The binder, an antibody Fv, covered a patch of β-strands and adjoining loops on a secretion system C-terminal sorting domain-containing protein from an unclassified Pedobacter. The patch combined hydrophobic strand side chains with a glycine-rich turn, whose backbone was open to hydrogen bonding, and a neighbouring loop containing two prolines. Nothing was measured in the laboratory: all structures were computed, and each effect was judged from the predicted interface.

Target sequence: MATANKNLITTQSELGTDGLITERGIKAYPNPLKETLNVSWGSPDKIFLKSLDVYSVGGNRVFSMSYKPDERQATITFQQLPPGTYLLVGRYSDSKTETIKLIKY

Starting binder: VH: EVQLLESGGGVVQPGGSLRLSCAASGFTLSGQILNWVRQAPGRGLEWVSAINLIFDVTYYADSVKGRFTISRDNSKNTLYLQMNSLRAEDTAVYYCAKMEKFDVDDDFYRAIKYWGQGTLVTVSS VL: DIVMTQSPLSLPVTPGEPASISCRSSQSLLISNGNSFLDWYLQKPGQSPQLLIYLVSNRASGVPDRFSGSGSGTDFTLKISRVEAEDVGVYYCMQVWQEPYTFGQGTRLEIK

Computed backbone of the complex, before any changes:
């Protein structure tokens, strides 16, 4: 599983400055990862994560999966991908995206 | 028409610095993936660096990491390669190159499609 | 780094005859959907490189159908069914599977 501990590119919006909570936020761990990435996300009311894609730094898609509105987590296998840098992109039903930089060793 | 025009090559002593420019026309840099590829005289192609402006990431060949920096200026639609601590083995023609997005089945694939004419860098004592 | 090894490095060909260039990677370039991240370039004398084949077997726009690519995983082949004078130059395979991206050493095709 990936960790969302260092060098994350994504925004996590769990709590606003006045106590308001934004439930959107993709977490991926361990990061760096070796073979398996755990991903979890929040879903605001009436908005859900439609897909997770993984891109190489050269912009080519190496993984894609669609998700149902009630899903909140997934596991992605990187076993057949080389060590390197990847971009995990989550796309929501309202067309907004979140991106996390991943390091695979 | 997509065009890339490199400039800034020249002769420099070992340990010196040089900045290459690549003026782009026919497209804007945003959302693109740009590369530097070099070719030593009489030798093959060597990928040097890229900037992925979809995800705002840069990446480098191990031979230049820490010495070279890829960057851009959107207002001038220009890509740069700052080369520091130059060595004799950095002597080459440097090409600026742009990836194109190709449709493949119901997906896409990116490969380098457009190349500039190159600019010569000579590192000699 | 992934080492790309081309064979032969020098390829003299009689016009009208076929040519075949091998490219081998030190590691598999295969992804789970069956694609391999391998491209071919041609550099004609005095010119910048030009894309010939992308994703193993797709001809770039304007590339004649006498050029074809094949292979998977670690072994790839570029074929020219009937070599013409304008095919002279150096052919490179390139992997875009793992940074740093790497080219083969080049195969110089010449008319004999």
């Amino acid at each position: 599983m990936a960790t969302a501990n260092k060098n994350l590119i994504t925004t996590q919006s769990e709590l606003g400055t006045d106590g308001l909570i934004t439930e959107r936020g993709i977490k991926a761990y361990p990061n760096p990862l070796k073979e398996t990435l755990n991903v979890s996300w929040g879903s605001p009311d009436k908005i859900f994560l439609k897909s997770l894609d993984v891109y190489s730094v050269g912009g080519n898609r190496v993984f894609s999966m669609s998700y149902k509105p009630d899903e909140r987590q997934a596991t992605i296998t990187f076993q057949q991908l080389p060590p390197g840098t990847y971009l995990l992109v989550g796309r929501y039903s309202d067309s907004k995206t979140e991106t996390i930089k991943l390091i695979k060793y | 028409e997509v065009q890339l025009l490199e400039s800034g090559g020249g002769v420099v002593q070992p340990g010196g610095s040089l900045r290459l420019s690549c003026a782009a026309s026919g497209f804007t840099l945003s959302g693109q993936i740009l590369n530097w590829v070099r070719q030593a005289p009489g030798r093959g192609l060597e990928w040097v660096s890229a900037i992925n402006l979809i995800f705002d990431v840069t990446y480098y060949a191990d031979s230049v990491k820490g010495r070279f920096t890829i960057s851009r200026d959107n207002s001038k639609n220009t890509l740069y390669l700052q080369m520091n601590s130059l060595r004799a083995e950095d002597t080459a023609v440097y090409y600026c190159a742009k990836m194109e997005k190709f449709d493949v089945d119901d997906d896409f694939y990116r490969a380098i499609k457009y190349w500039g004419q190159g600019t010569l860098v000579t590192v000699s004592s | 780094d992934i080492v790309m090894t081309q064979s032969p490095l020098s390829l003299p060909v009689t016009p009208g005859e076929p040519a075949s260039i091998s490219c081998r990677s030190s590691q598999s370039l295969l992804i789970s959907n069956g694609n391999s991240f391998l491209d071919w370039y041609l550099q004609k004398p005095g010119q910048s490189p030009q894309l010939l084949i992308y994703l193993v077997s797709n001809r770039a726009s304007g590339v004649p159908d006498r050029f074809s690519g094949s292979g998977s995983g670690t072994d790839f082949t570029l074929k020219i069914s009937r070599v013409e004078a304008e095919d002279v130059g150096v052919y490179y395979c390139m992997q875009v599977w793992q940074e740093p991206y790497t080219f083969g050493q080049g195969t110089r095709l010449e008319i004999k």

Binder residues are marked HC (heavy chain) or LC (light chain), and residues without either mark belong to the target. Numbering runs sequentially along each chain and follows no antibody scheme.

In the starting model, CDR-H2 lay over the strands around target Tyr55 and Leu87. CDR-H3 followed the turn from Gly58 to Asn60 and formed a salt bridge with Arg61. CDR-L1 met Asn60 and Val62, while CDR-L3 extended along Leu81 to Thr85. Each variant was built on, and compared with, the parent sequence, meaning the best design up to that point.

## Variant 1: HC R110Y

The predicted verdict on HC R110Y was an equivalent binder. HC Arg110, in CDR-H3, had rested against target Gly59 and donated a hydrogen bond to its backbone, while its own main chain bonded to Asn60. Tyrosine gave up the bond to Gly59 but kept the other two interactions. Glycine leaves a flat surface that either a guanidinium group or a ring can cover, so coverage may have mattered more than charge. The parent sequence was retained.

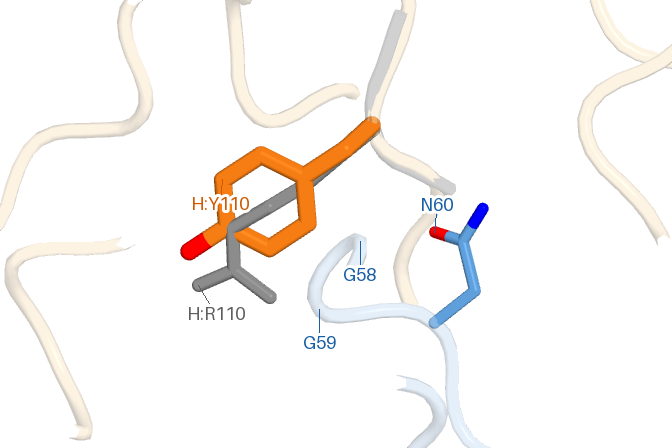
HC R110Y beside target Gly58, Gly59 and Asn60, with the old side chain in gray, the new one in orange and target residues in blue. Only one of the repeated predictions is pictured each time, with dashes for its possible hydrogen bonds; only those that persist from model to model count as bonds in the text.

## Variant 2: HC F55L

The modelled interaction with the target suffered in the HC F55L variant. HC Phe55, in CDR-H2, had spanned target Tyr55, Leu87, Val89 and Thr99. Leucine kept only Leu87 from this group and picked up Val57. Hydrogen bonds from LC Gln98 and LC Glu99 to the backbone of target Pro83 and Thr85, respectively, also disappeared. Leucine was probably too small to cover this broad, mostly nonpolar surface, and it was not adopted.

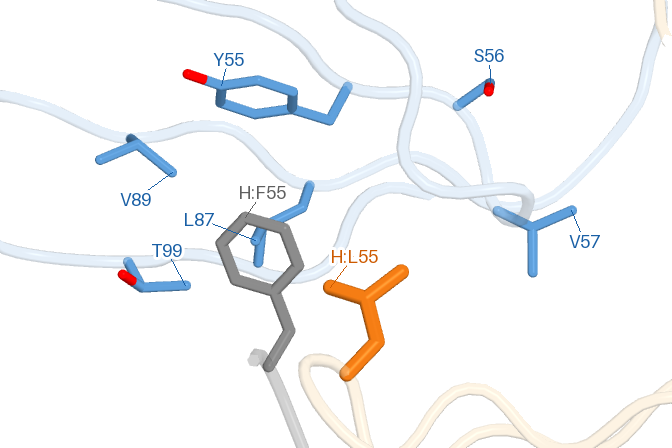
HC F55L with target Tyr55, Val57, Leu87, Val89 and Thr99.

## Variant 3: HC Y59K

Set against the parent sequence, HC Y59K was predicted to be a weaker binder. The CDR-H2 tyrosine had leaned on target Val57. Lysine kept that contact and added both packing and a hydrogen bond with Thr85, while HC Ile33 came up against Gly58. However, the bonds from LC Gln98 and LC Glu99 to the target backbone were again lost. One reading is that lysine competed with LC Glu99 around Thr85 and made a poorer partner for valine than the ring had. The tyrosine was kept.

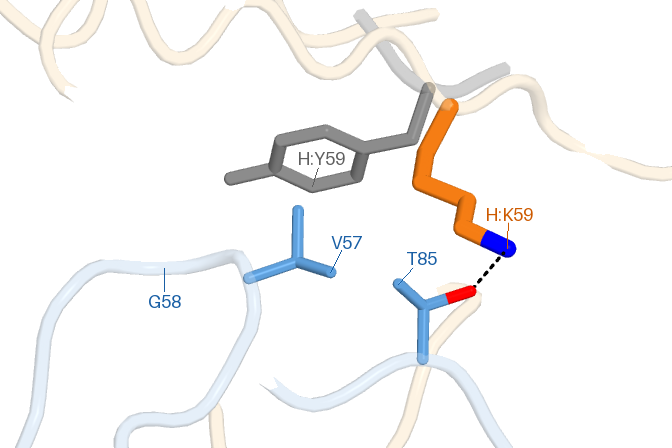
HC Y59K with target Val57, Gly58 and Thr85.

## Variant 4: LC V96I

Our calculations indicated that LC V96I favored complex formation. Both valine and isoleucine at this CDR-L3 position only grazed target Asn60, and LC Tyr101 lost its hydrogen bond to the Gly58 backbone. The contacts therefore did not explain the gain, although the extra carbon may have improved packing within the antibody. This variant became the parent sequence.

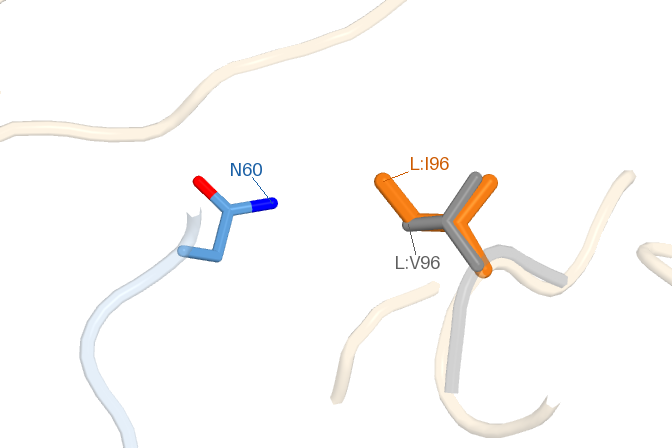
LC V96I near target Asn60.

## Variant 5: HC M99K/F102L/R110Y

Predicted affinity decreased following the three CDR-H3 mutations HC M99K/F102L/R110Y. HC Met99 had scarcely reached target Gly58, whereas lysine formed a hydrogen bond to its backbone. Neither residue at HC position 102 held a steady target contact. HC Tyr110 again covered Gly59 and kept the main-chain bond to Asn60, without arginine's bond to Gly59. LC Gln98 and LC Glu99 lost their bonds to Pro83 and Thr85. The decline could not be assigned to any one mutation, and the set was discarded.

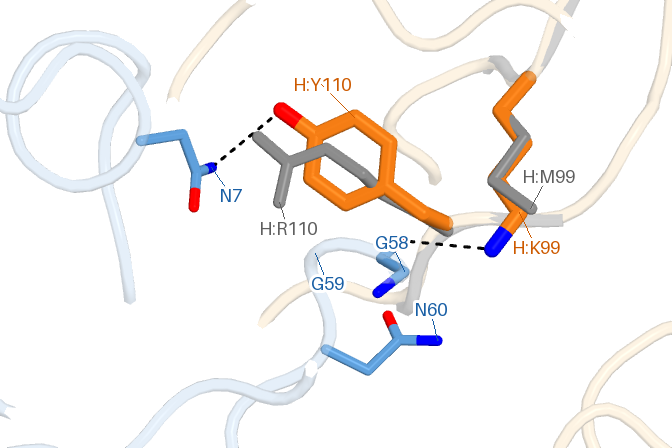
HC R110Y and M99K with target Gly58, Gly59 and Asn60, the old binder superimposed on the new pose.

## Variant 6: HC M99K

For HC M99K alone, the computed verdict was a severely impaired binder. Here lysine made no hydrogen bond and, like methionine, only brushed target Gly58. A charged amine at an interface generally needs a partner to offset the water it loses, and the lack of one may explain the large penalty. The parent sequence was unchanged.

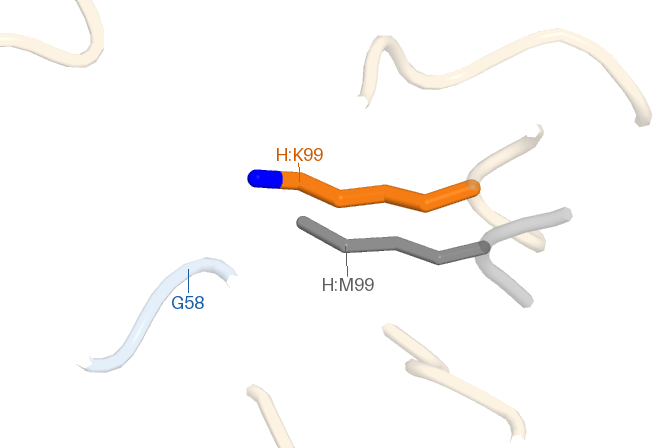
HC M99K near target Gly58.

## Variant 7: HC R110S with LC W97G/Q98M

The predicted interaction suffered greatly in the variant combining HC R110S with LC W97G/Q98M. In the parent sequence, HC Arg110 had engaged target Gly59 and Asn60. In CDR-L3, LC Trp97 had lain against Leu81 and Pro82, and LC Gln98 had touched Pro82 and bonded to the Pro83 backbone. The variant could not be placed reliably on the target, so its contacts were unknown. Removing large side chains from two parts of the interface plausibly cost too much packing, but the individual effects were not separable. None of these mutations was kept.

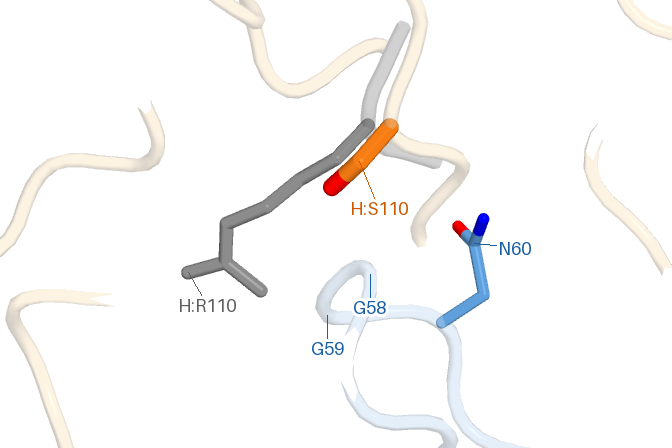
HC R110S with target Gly58, Gly59 and Asn60.

## Variant 8: HC M99K/R110Y with LC I31H

Compared with the parent sequence, HC M99K/R110Y with LC I31H was predicted to bind more strongly. In CDR-L1, LC Ile31 had simply packed against target Val62. Histidine, whose ring offers both a flat face and polar nitrogens, preserved that contact and added a hydrogen bond to the Val62 backbone. HC Lys99 bonded to the Gly58 backbone, and HC Tyr110 behaved as before. LC Glu99 gained contact with Val57, while LC Phe37 left Val62 and LC Gln98 lost its bond to Pro83.

This variant differed from variant 5 only in carrying LC His31 and retaining HC Phe102, so either or both could account for the contrast. The lysine's hydrogen bond, present in both variants, was evidently not sufficient for a gain. All three mutations were carried forward.

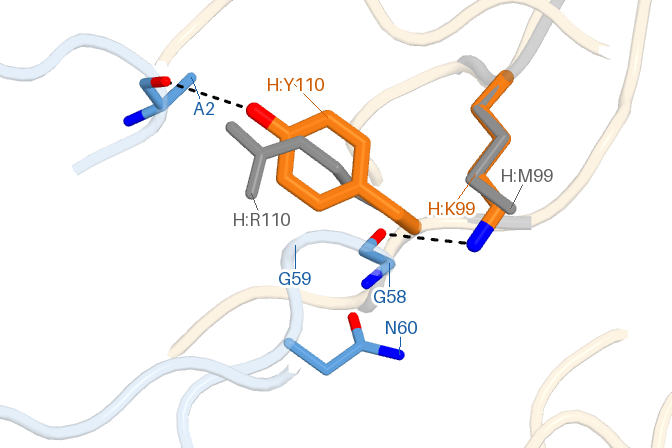
HC R110Y and M99K with target Gly58, Gly59 and Asn60, the old binder overlaid on the new pose.

## Variant 9: HC F108N

In our calculations, HC F108N disfavored complex formation. HC Phe108, in CDR-H3, had packed against target Tyr55, whereas asparagine made only marginal contact with Asn60. HC Asp107 gained packing against Arg61, but this apparently did not compensate for losing the contact between the two aromatic rings. The phenylalanine was retained.

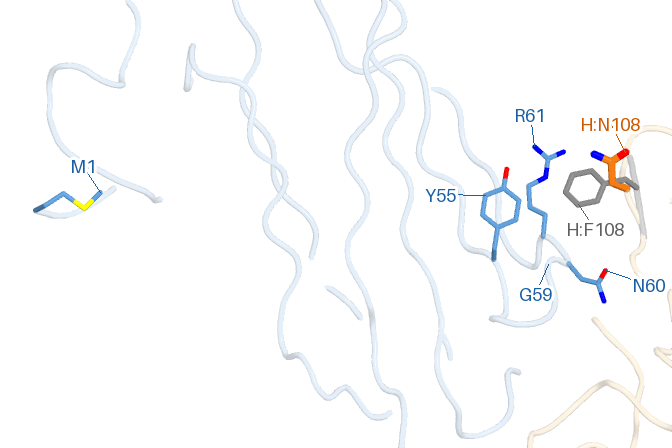
HC F108N with target Tyr55, Asn60 and Arg61.

## Variant 10: LC Y101P

Modelled affinity for the target increased following LC Y101P. In the parent sequence, this CDR-L3 tyrosine no longer bonded to target Gly58 and only skirted it and Val57. Proline had no steady target contact, but nearby LC Glu99 gained packing against Gly84. The benefit was probably indirect, since proline restricts the backbone and may have held the loop in a suitable shape. The mutation entered the parent sequence.

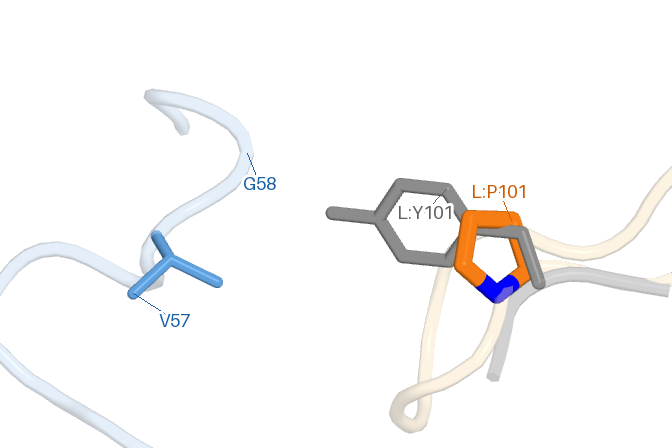
LC Y101P near target Val57 and Gly58.

## Variant 11: LC S32T

LC S32T was judged an equivalent binder in the prediction. The CDR-L1 serine had touched target Met1, and threonine touched Gln80 instead. Exchanging one loop contact for another with a similar small hydroxyl side chain appeared to matter little, and serine remained.

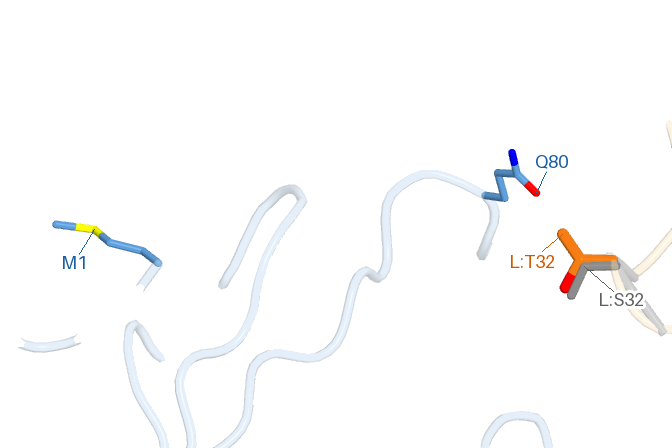
LC S32T with target Met1 and Gln80.

## Variant 12: HC F108L

The computed interaction with the target suffered in the HC F108L variant. Like asparagine, leucine lost the phenylalanine's contact with target Tyr55 and only just reached Asn60. Because a polar and an aliphatic replacement behaved alike, the position seemed to need the reach and flat face of a ring rather than hydrophobicity alone. Leucine was not adopted.

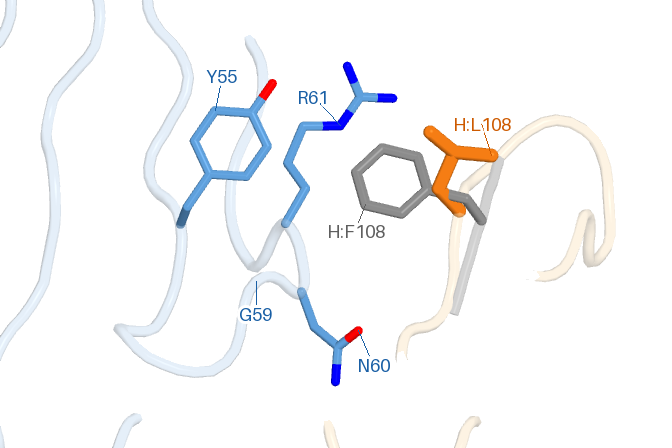
HC F108L with target Tyr55, Asn60 and Arg61.

## Variant 13: HC N52R/F108N/Y110R

Relative to the parent sequence, HC N52R/F108N/Y110R was predicted to be a much weaker binder. HC Asn52, in CDR-H2, had hydrogen-bonded to the backbone of target Val57. Arginine lost that bond and lay across Tyr55 and Leu87. Target Tyr55 lost both of its aromatic partners, HC Phe55 and HC Phe108. HC Arg110 restored the bond to Gly59, and HC Tyr59 and LC Glu99 made new contacts with Thr85, although the latter left Gly84.

HC F108N had already been unfavorable alone on an earlier parent sequence. A bulky cation crowding the hydrophobic patch may have added to the cost, but HC N52R was not tested separately. The variant was set aside.

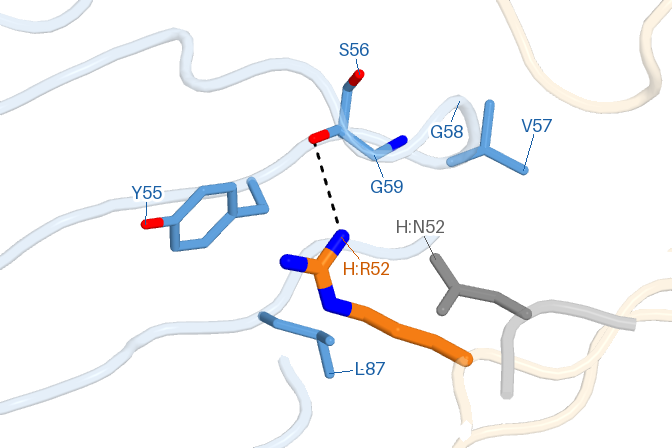
HC N52R with target Tyr55, Val57 and Leu87.

## Variant 14: LC F37Y

Our calculations indicated that LC F37Y was neutral toward complex formation. Both rings at this CDR-L1 position rested against target Asn60, and the added hydroxyl found no hydrogen-bond partner on the target. The shared ring presumably supplied the useful contact, and phenylalanine was kept.

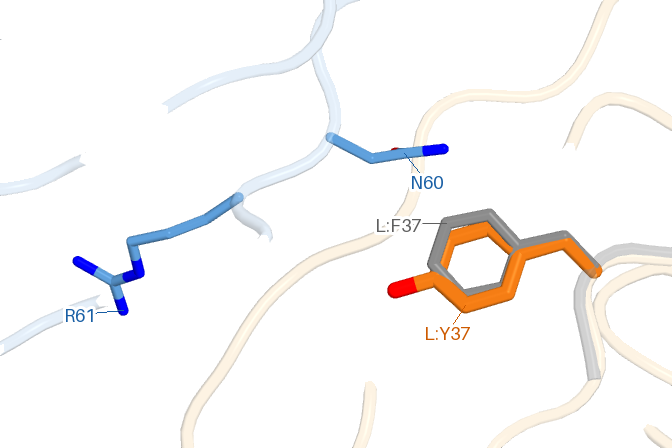
LC F37Y with target Asn60 and Arg61.

## Final design and target preferences

The best design overall was variant 10, which carried HC M99K/R110Y and LC I31H/V96I/Y101P. It was predicted to bind far better than the starting antibody, and its interface was modelled with confidence.

Final binder: VH: EVQLLESGGGVVQPGGSLRLSCAASGFTLSGQILNWVRQAPGRGLEWVSAINLIFDVTYYADSVKGRFTISRDNSKNTLYLQMNSLRAEDTAVYYCAKKEKFDVDDDFYYAIKYWGQGTLVTVSS VL: DIVMTQSPLSLPVTPGEPASISCRSSQSLLHSNGNSFLDWYLQKPGQSPQLLIYLVSNRASGVPDRFSGSGSGTDFTLKISRVEAEDVGVYYCMQIWQEPPTFGQGTRLEIK

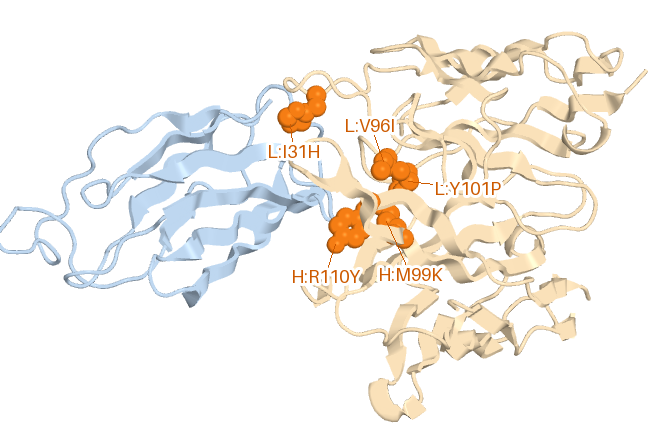
The whole final complex, with the target in pale blue, the binder in pale orange and side chains that differ from the start as orange spheres.

The predictions favored aromatic side chains on the target's hydrophobic strands: HC Phe55 across Tyr55, Leu87, Val89 and Thr99, HC Phe108 against Tyr55, and HC Tyr59 against Val57. Along the turn, either arginine or tyrosine at HC position 110 suited Gly59, and either phenylalanine or tyrosine at LC position 37 suited Asn60. The final model also retained HC Tyr109 on Asn60, the salt bridge from HC Asp107 to Arg61, and LC Trp97 and LC Gln98 on Pro82, although none was tested alone.

Most polar contacts went to the target backbone: HC Asn52 to Val57, HC Lys99 to Gly58, LC His31 to Val62 and LC Glu99 to Thr85. The lysine and histidine were favored only as part of a combination that included HC Tyr110. In CDR-L3, the predictions preferred isoleucine at LC position 96 and proline at LC position 101, despite little or no direct contact. They argued against replacing the rings on the strands with smaller or charged side chains, introducing HC Lys99 on its own, and stripping bulk from CDR-H3 and CDR-L3 together.